Researcher: Which surface of the target does the binder cover?

Modeller: A patch of strands and neighbouring loops on a cupredoxin domain-containing protein from Skermania sp. ID1734. The binder is a nanobody, numbered sequentially along its chain. Every structure and binding effect here is a prediction and may be mistaken.

Researcher: The target sequence is MSASHANSGVSAGPEIVISSYTFSQPATVQAGRTLTVVNQDQVAHTVTADSGNAFNVVVGPGQEDTFTAPARPGRYPFHCTYHSRMHGELIVS

The starting nanobody is EVQLVESGGGLVQAGESLRLSCAASGSTDGILYVGWYRQPPGKQREGVAAIDFNDRLTYAESVKGRFAISKANAKNTVYLQMNSLRPEDTAVYYCKVIDMWNVYWGQGTQVTVSS

With that as the baseline, what about glycine in place of Tyr33, a CDR1 residue resting on the target's Val58?

Modeller: Predicted affinity decreases sharply, and the mutant has no reliable pose. Glycine probably leaves the valine uncovered and loosens the backbone.

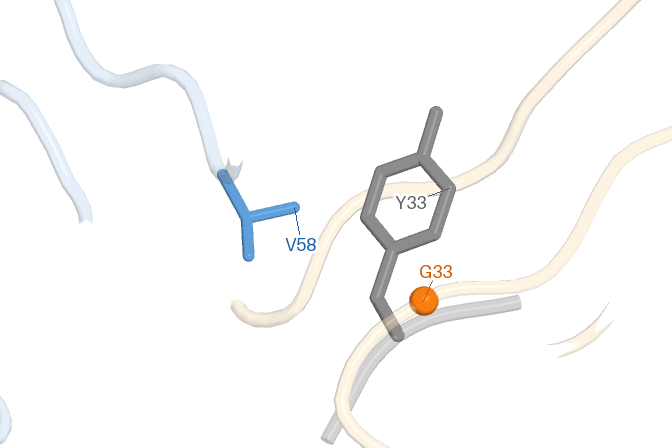
Glycine in place of Tyr33 near the target's Val58, with old side chains gray, new ones orange and target residues blue. Here and below, any dashes link polar atoms that lie close in one sampled model; the discussion ignores those that don't recur across predictions.

Researcher: Take methionine in place of Tyr33, plus phenylalanine in place of Trp101 in CDR3. The tryptophan only grazes the target's Gln42, Val43 and Pro61.

Modeller: This mutant outperforms in silico and becomes the baseline. Met33 keeps the contact with Val58, and Phe101 settles against Val43. The binder's Ile98 also reaches Val58, while its framework Tyr37 gains a hydrogen bond to the target's Asp65. Slimmer hydrophobic side chains may allow a closer fit, though neither substitution can be credited alone.

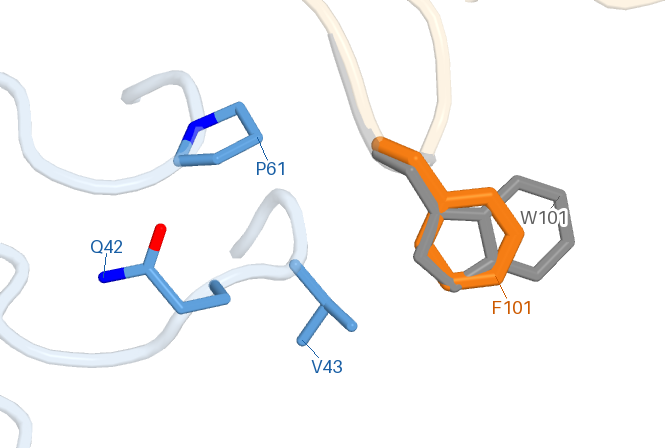
Phenylalanine in place of Trp101, with the target's Gln42, Val43 and Pro61.

Researcher: And glutamate in place of Asp99, which in CDR3 just brushes the target's Ala44 and Pro61?

Modeller: Predicted affinity increases, so Glu99 joins the baseline. Its own contacts remain marginal and do not explain the gain. Elsewhere, the binder's Tyr37 now lies against the target's Asp65, and Ile98 against Val59, suggesting an indirect effect on how the loop sits.

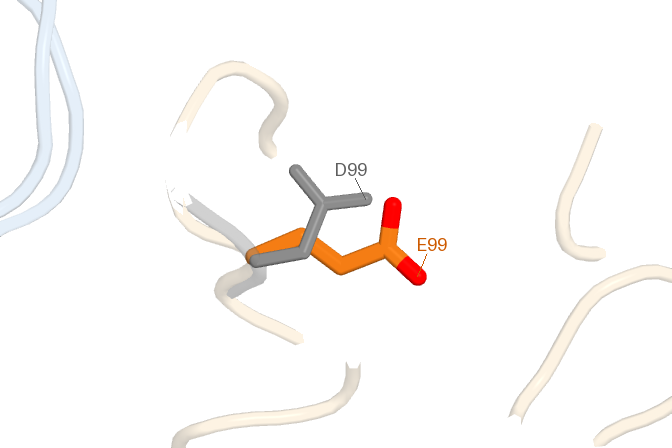
Glutamate in place of Asp99, with no target residue near enough to draw.

Researcher: What about glutamate in place of Lys96 and glutamine in place of Val103, both in CDR3? The lysine skims the target's Gln63 and Asp65, and the valine leans on Gly60 and Gln63.

Modeller: The pair is far inferior by the score, with no dependable pose. A negative charge beside Asp65 could be repelled, but the effects of the substitutions are not separated here.

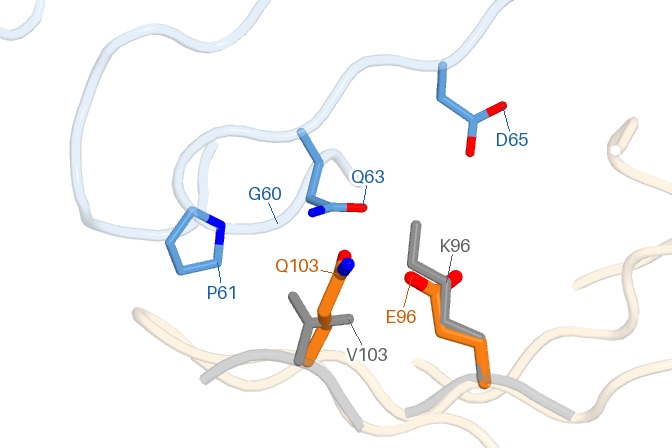
Glutamate in place of Lys96 and glutamine in place of Val103, overlaid on the earlier pose with the target's Gly60, Pro61, Gln63 and Asp65.

Researcher: How does isoleucine in place of Met33, the residue covering the target's Val58, compare?

Modeller: It is expected to reduce affinity greatly, and its placement is uncertain. Hydrophobicity alone seems insufficient. Tyrosine and methionine both extend to Val58, whereas isoleucine is shorter and branches next to the backbone, so reach and shape probably matter.

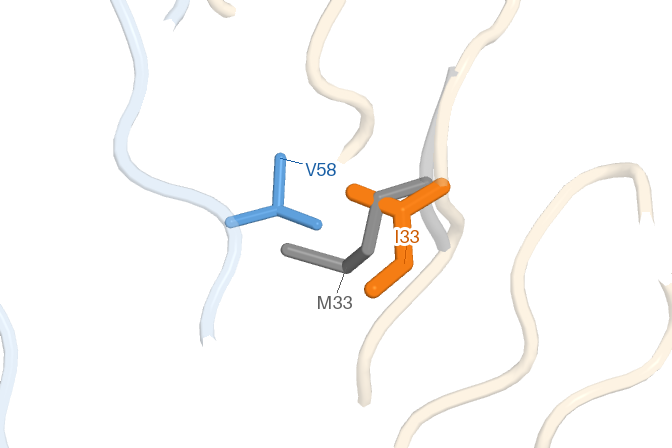
Isoleucine in place of Met33, beside the target's Val58.

Researcher: Consider glutamate in place of Leu32 and tyrosine in place of Ile98. The leucine, in CDR1, meets the target's Tyr82, and the isoleucine lies along Val58, Val59 and Gly60.

Modeller: The mutant underperforms heavily in silico, and no trustworthy complex emerges. Glutamate brings charge to a hydrophobic contact, and tyrosine may be too bulky against the strand. Either could be responsible.

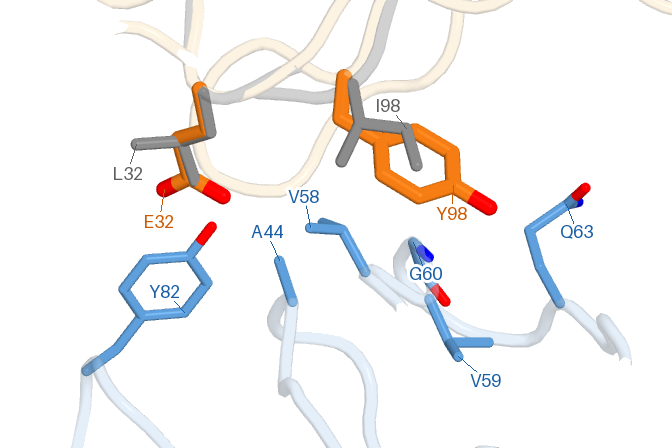
Glutamate in place of Leu32 and tyrosine in place of Ile98, overlaid on the earlier pose with the target's Ala44, Val58, Val59, Gly60, Gln63 and Tyr82.

Researcher: Suppose we have leucine in place of both Glu99 and Val103. The glutamate hardly meets the target's Ala44 and Pro61, while the valine contacts Gly60 and Gln63.

Modeller: Predicted affinity decreases. Leu99 stays peripheral, and Leu103 keeps Gln63 but loses Gly60. The added hydrophobic surface apparently finds little to bury itself against.

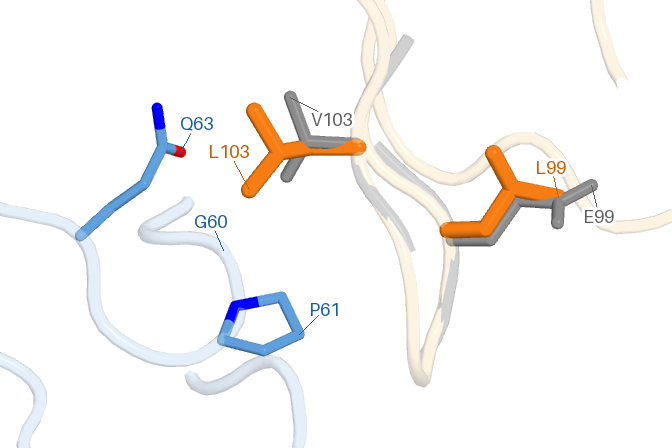
Leucine in place of Glu99 and Val103, with the target's Gly60, Pro61 and Gln63.

Researcher: What happens with leucine in place of Lys96, at the edge of the target's Gln63 and Asp65, and methionine in place of Phe101, which sits on Val43?

Modeller: A large decrease in predicted affinity, without a credible pose. The binder loses both a positive charge near Asp65 and a rigid ring over Val43. Both losses are plausible causes.

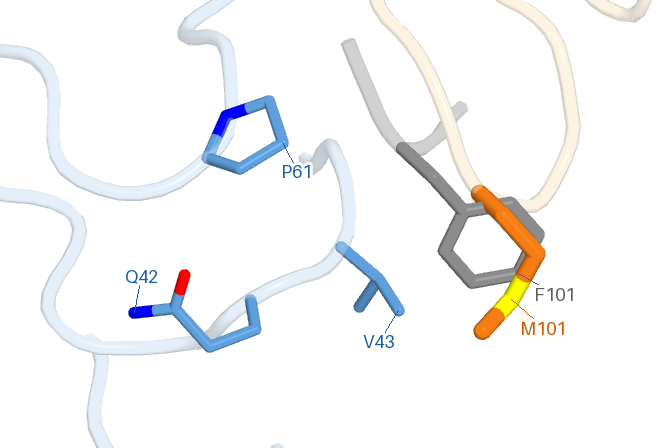
Methionine in place of Phe101, with the target's Gln42, Val43 and Pro61.

Researcher: Take leucine in place of Met100, with tryptophan in place of Phe101. The CDR3 methionine touches the target's Val43, Ala44 and Tyr82, and its backbone hydrogen-bonds to that of Ala44. The phenylalanine touches Val43.

Modeller: By the score, this mutant is much inferior. Leu100 retains Val43 and the backbone bond but no longer packs against Ala44 or Tyr82. Trp101 contacts Gln42 as well as Val43, which evidently does not compensate. Leucine may be too short to span the site.

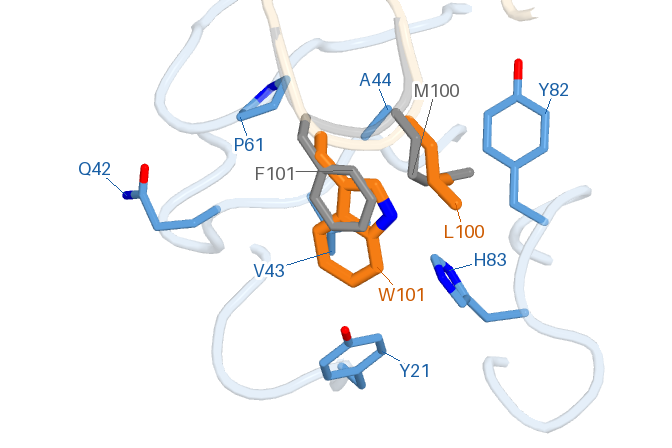
Leucine in place of Met100 and tryptophan in place of Phe101, with the target's Tyr21, Gln42, Val43, Ala44, Pro61, Tyr82 and His83.

Researcher: In CDR2, Asp52 hydrogen-bonds to the target's Asn56. What about leucine in place of Asp52, with serine in place of Lys96, which lightly touches Gln63 and Asp65?

Modeller: Together they are expected to reduce affinity severely, and the binding position is unresolved. Leucine's side chain cannot hydrogen-bond, and serine lacks lysine's length and charge, so there are possible causes at both sites.

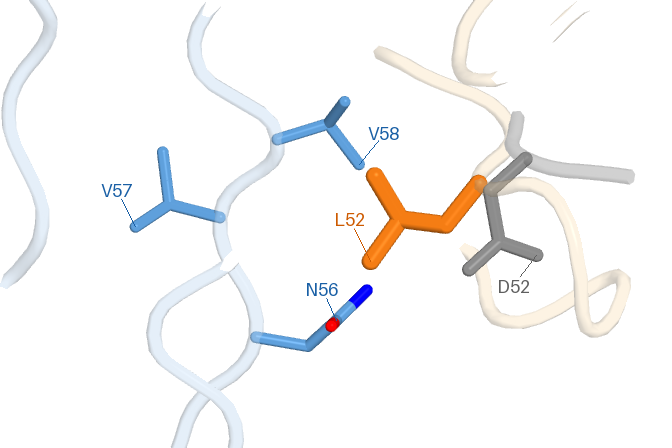
Leucine in place of Asp52, overlaid on the earlier pose with the target's Asn56, Val57 and Val58.

Researcher: And valine in place of Asp52, the partner of the target's Asn56, on its own?

Modeller: Predicted affinity decreases steeply. Val52 contacts the target's Val58 instead, the hydrogen bond disappears, and the binder's Arg56 also comes away from Asn56. The aspartate probably holds this part of CDR2 in position, which a new hydrophobic contact cannot make up for.

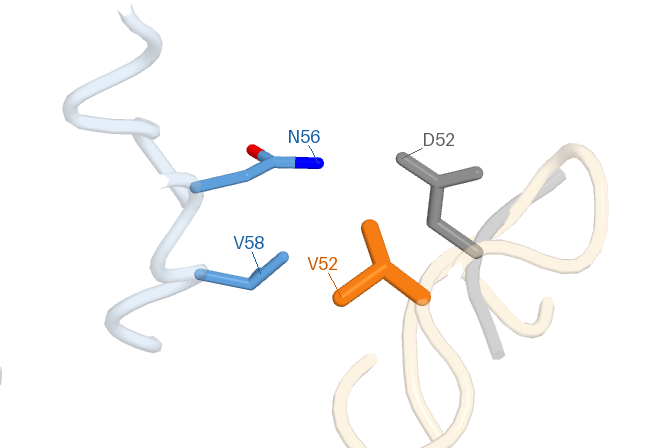
Valine in place of Asp52, with the target's Asn56 and Val58.

Researcher: How about valine in place of Leu32, which rests on the target's Tyr82, and threonine in place of Ile98, which covers Val58 through Gly60?

Modeller: That combination underperforms by a wide margin in silico and gives no convincing pose. Valine shortens one hydrophobic side chain, and threonine makes the other smaller and more polar. Lost packing is a likely cause, though its share at each site is unknown.

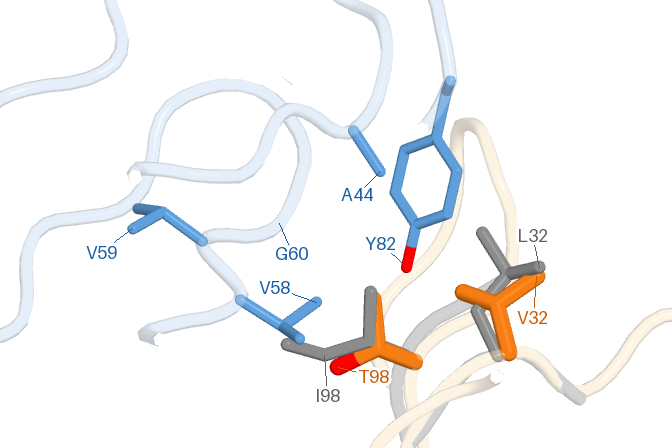
Valine in place of Leu32 and threonine in place of Ile98, overlaid on the earlier pose with the target's Ala44, Val58, Val59, Gly60 and Tyr82.

Researcher: Both Asp52 and Arg56 of CDR2 engage the target's Asn56, by hydrogen bonding and packing respectively. What about glutamine in place of Asp52 and leucine in place of Arg56?

Modeller: The mutant is inferior by the score. Leu56 still lies against Asn56, but Gln52 meets Val58 and forms no hydrogen bond to the asparagine. Polarity alone may not suffice at position 52, although the arginine's removal could also contribute.

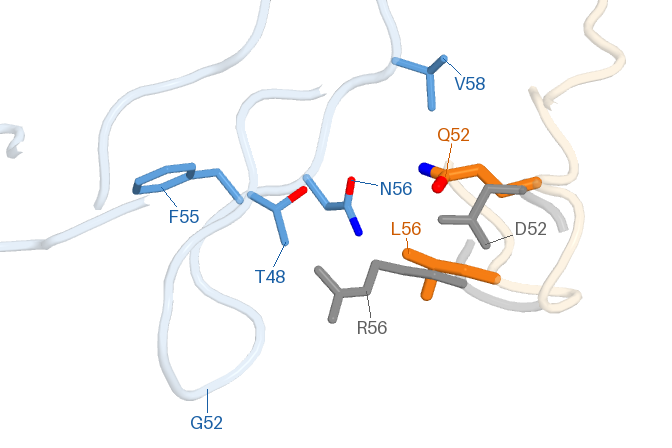
Glutamine in place of Asp52 and leucine in place of Arg56, with the target's Thr48, Gly52, Phe55, Asn56 and Val58.

Researcher: What does leucine in place of Met100 do alone, given methionine's contacts with the target's Val43, Ala44 and Tyr82?

Modeller: It is expected to reduce affinity. Again Val43 and the backbone bond remain while packing on Ala44 and Tyr82 goes, and a new hydrogen bond from the binder's Lys96 to the target's Gln63 does not offset that. Methionine's reach seems useful. The drop is smaller than with Trp101 included, suggesting that phenylalanine suits position 101 better.

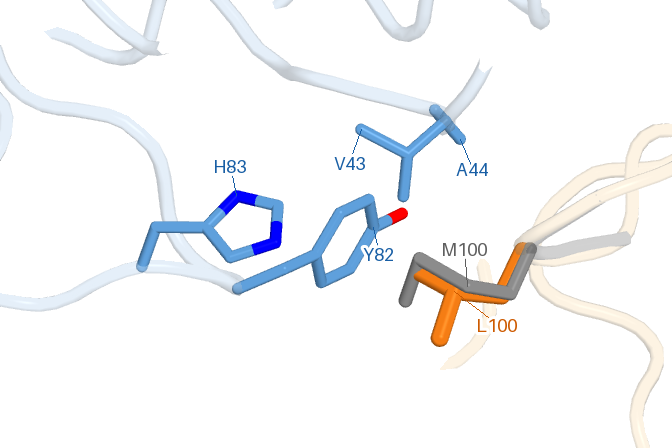
Leucine in place of Met100, with the target's Val43, Ala44, Tyr82 and His83.

Researcher: And aspartate in place of Phe101, the ring on the target's Val43?

Modeller: It underperforms in silico. Asp101 makes only glancing contact with Gln42, Val43 and Pro61. A short, charged side chain presumably covers the valine poorly.

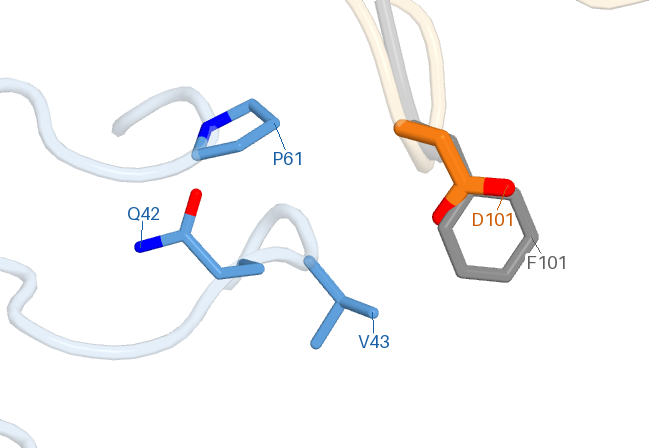
Aspartate in place of Phe101, with the target's Gln42, Val43 and Pro61.

Researcher: Consider serine in place of Phe53 and glutamine in place of Val103. The CDR2 phenylalanine touches the target's Tyr82, and the valine touches Gly60 and Gln63.

Modeller: Predicted affinity increases, and both substitutions enter the baseline. Ser53 has no persistent target contact, while Gln103 lies against Gln63 and hydrogen-bonds to it. Amide pairing is an appealing explanation, but removing the ring may help too. Since Gln103 is accommodated here, Glu96 looks the likelier problem in their earlier combination.

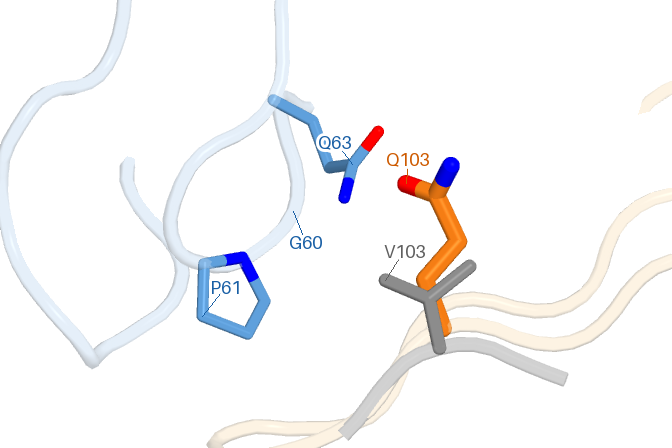
Glutamine in place of Val103, with the target's Gly60, Pro61 and Gln63.

Researcher: In this baseline, Lys96 forms a salt bridge with the target's Asp65, and Phe101 rests on Val43. What about histidine in place of Lys96 and methionine in place of Phe101?

Modeller: The result is far inferior by the score, and the pose is unreliable. Histidine, shorter and mostly neutral, is unlikely to sustain the salt bridge. Methionine may also cover Val43 less well than the ring.

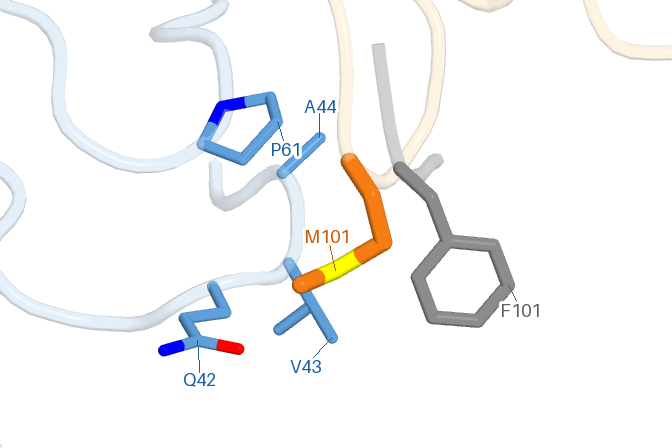
Methionine in place of Phe101, overlaid on the earlier pose with the target's Gln42, Val43, Ala44 and Pro61.

Researcher: Which design ranks highest overall?

Modeller: The one carrying Met33, Ser53, Glu99, Phe101 and Gln103. It greatly outperforms the start in silico, and its interface is predicted with confidence.

Its sequence is EVQLVESGGGLVQAGESLRLSCAASGSTDGILMVGWYRQPPGKQREGVAAIDSNDRLTYAESVKGRFAISKANAKNTVYLQMNSLRPEDTAVYYCKVIEMFNQYWGQGTQVTVSS

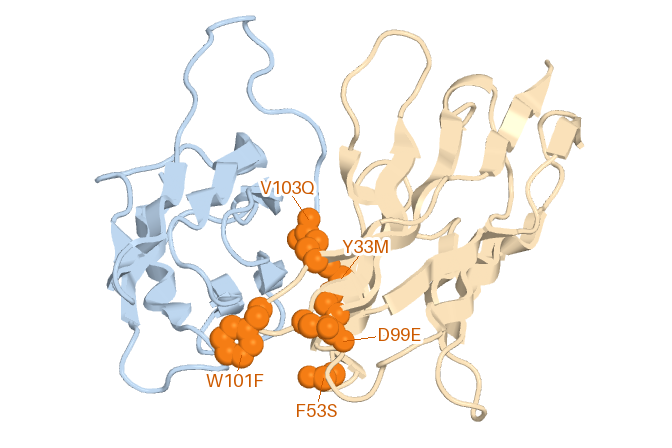
The final complex, with the target pale blue, the binder pale orange and side chains that differ from the start as orange spheres.

Researcher: What does this target want from a binder?

Modeller: The predictions favor closely fitted hydrophobic side chains: Met33 on the target's Val58, Ile98 along Val58 to Gly60, Leu32 on Tyr82, Phe101 on Val43, and Met100 spanning Val43, Ala44 and Tyr82, with a backbone bond to Ala44. Around them they favor polar partners: the binder's Asp52 and Arg56 for the target's Asn56, Tyr37 and Lys96 for Asp65, and Gln103 for Gln63.

They argue against glycine or isoleucine at binder position 33, leucine at 100, aspartate at 101 and giving up the hydrogen bond at 52. Replacing Leu32, Lys96 or Ile98 also looks risky, though each changes only alongside another substitution.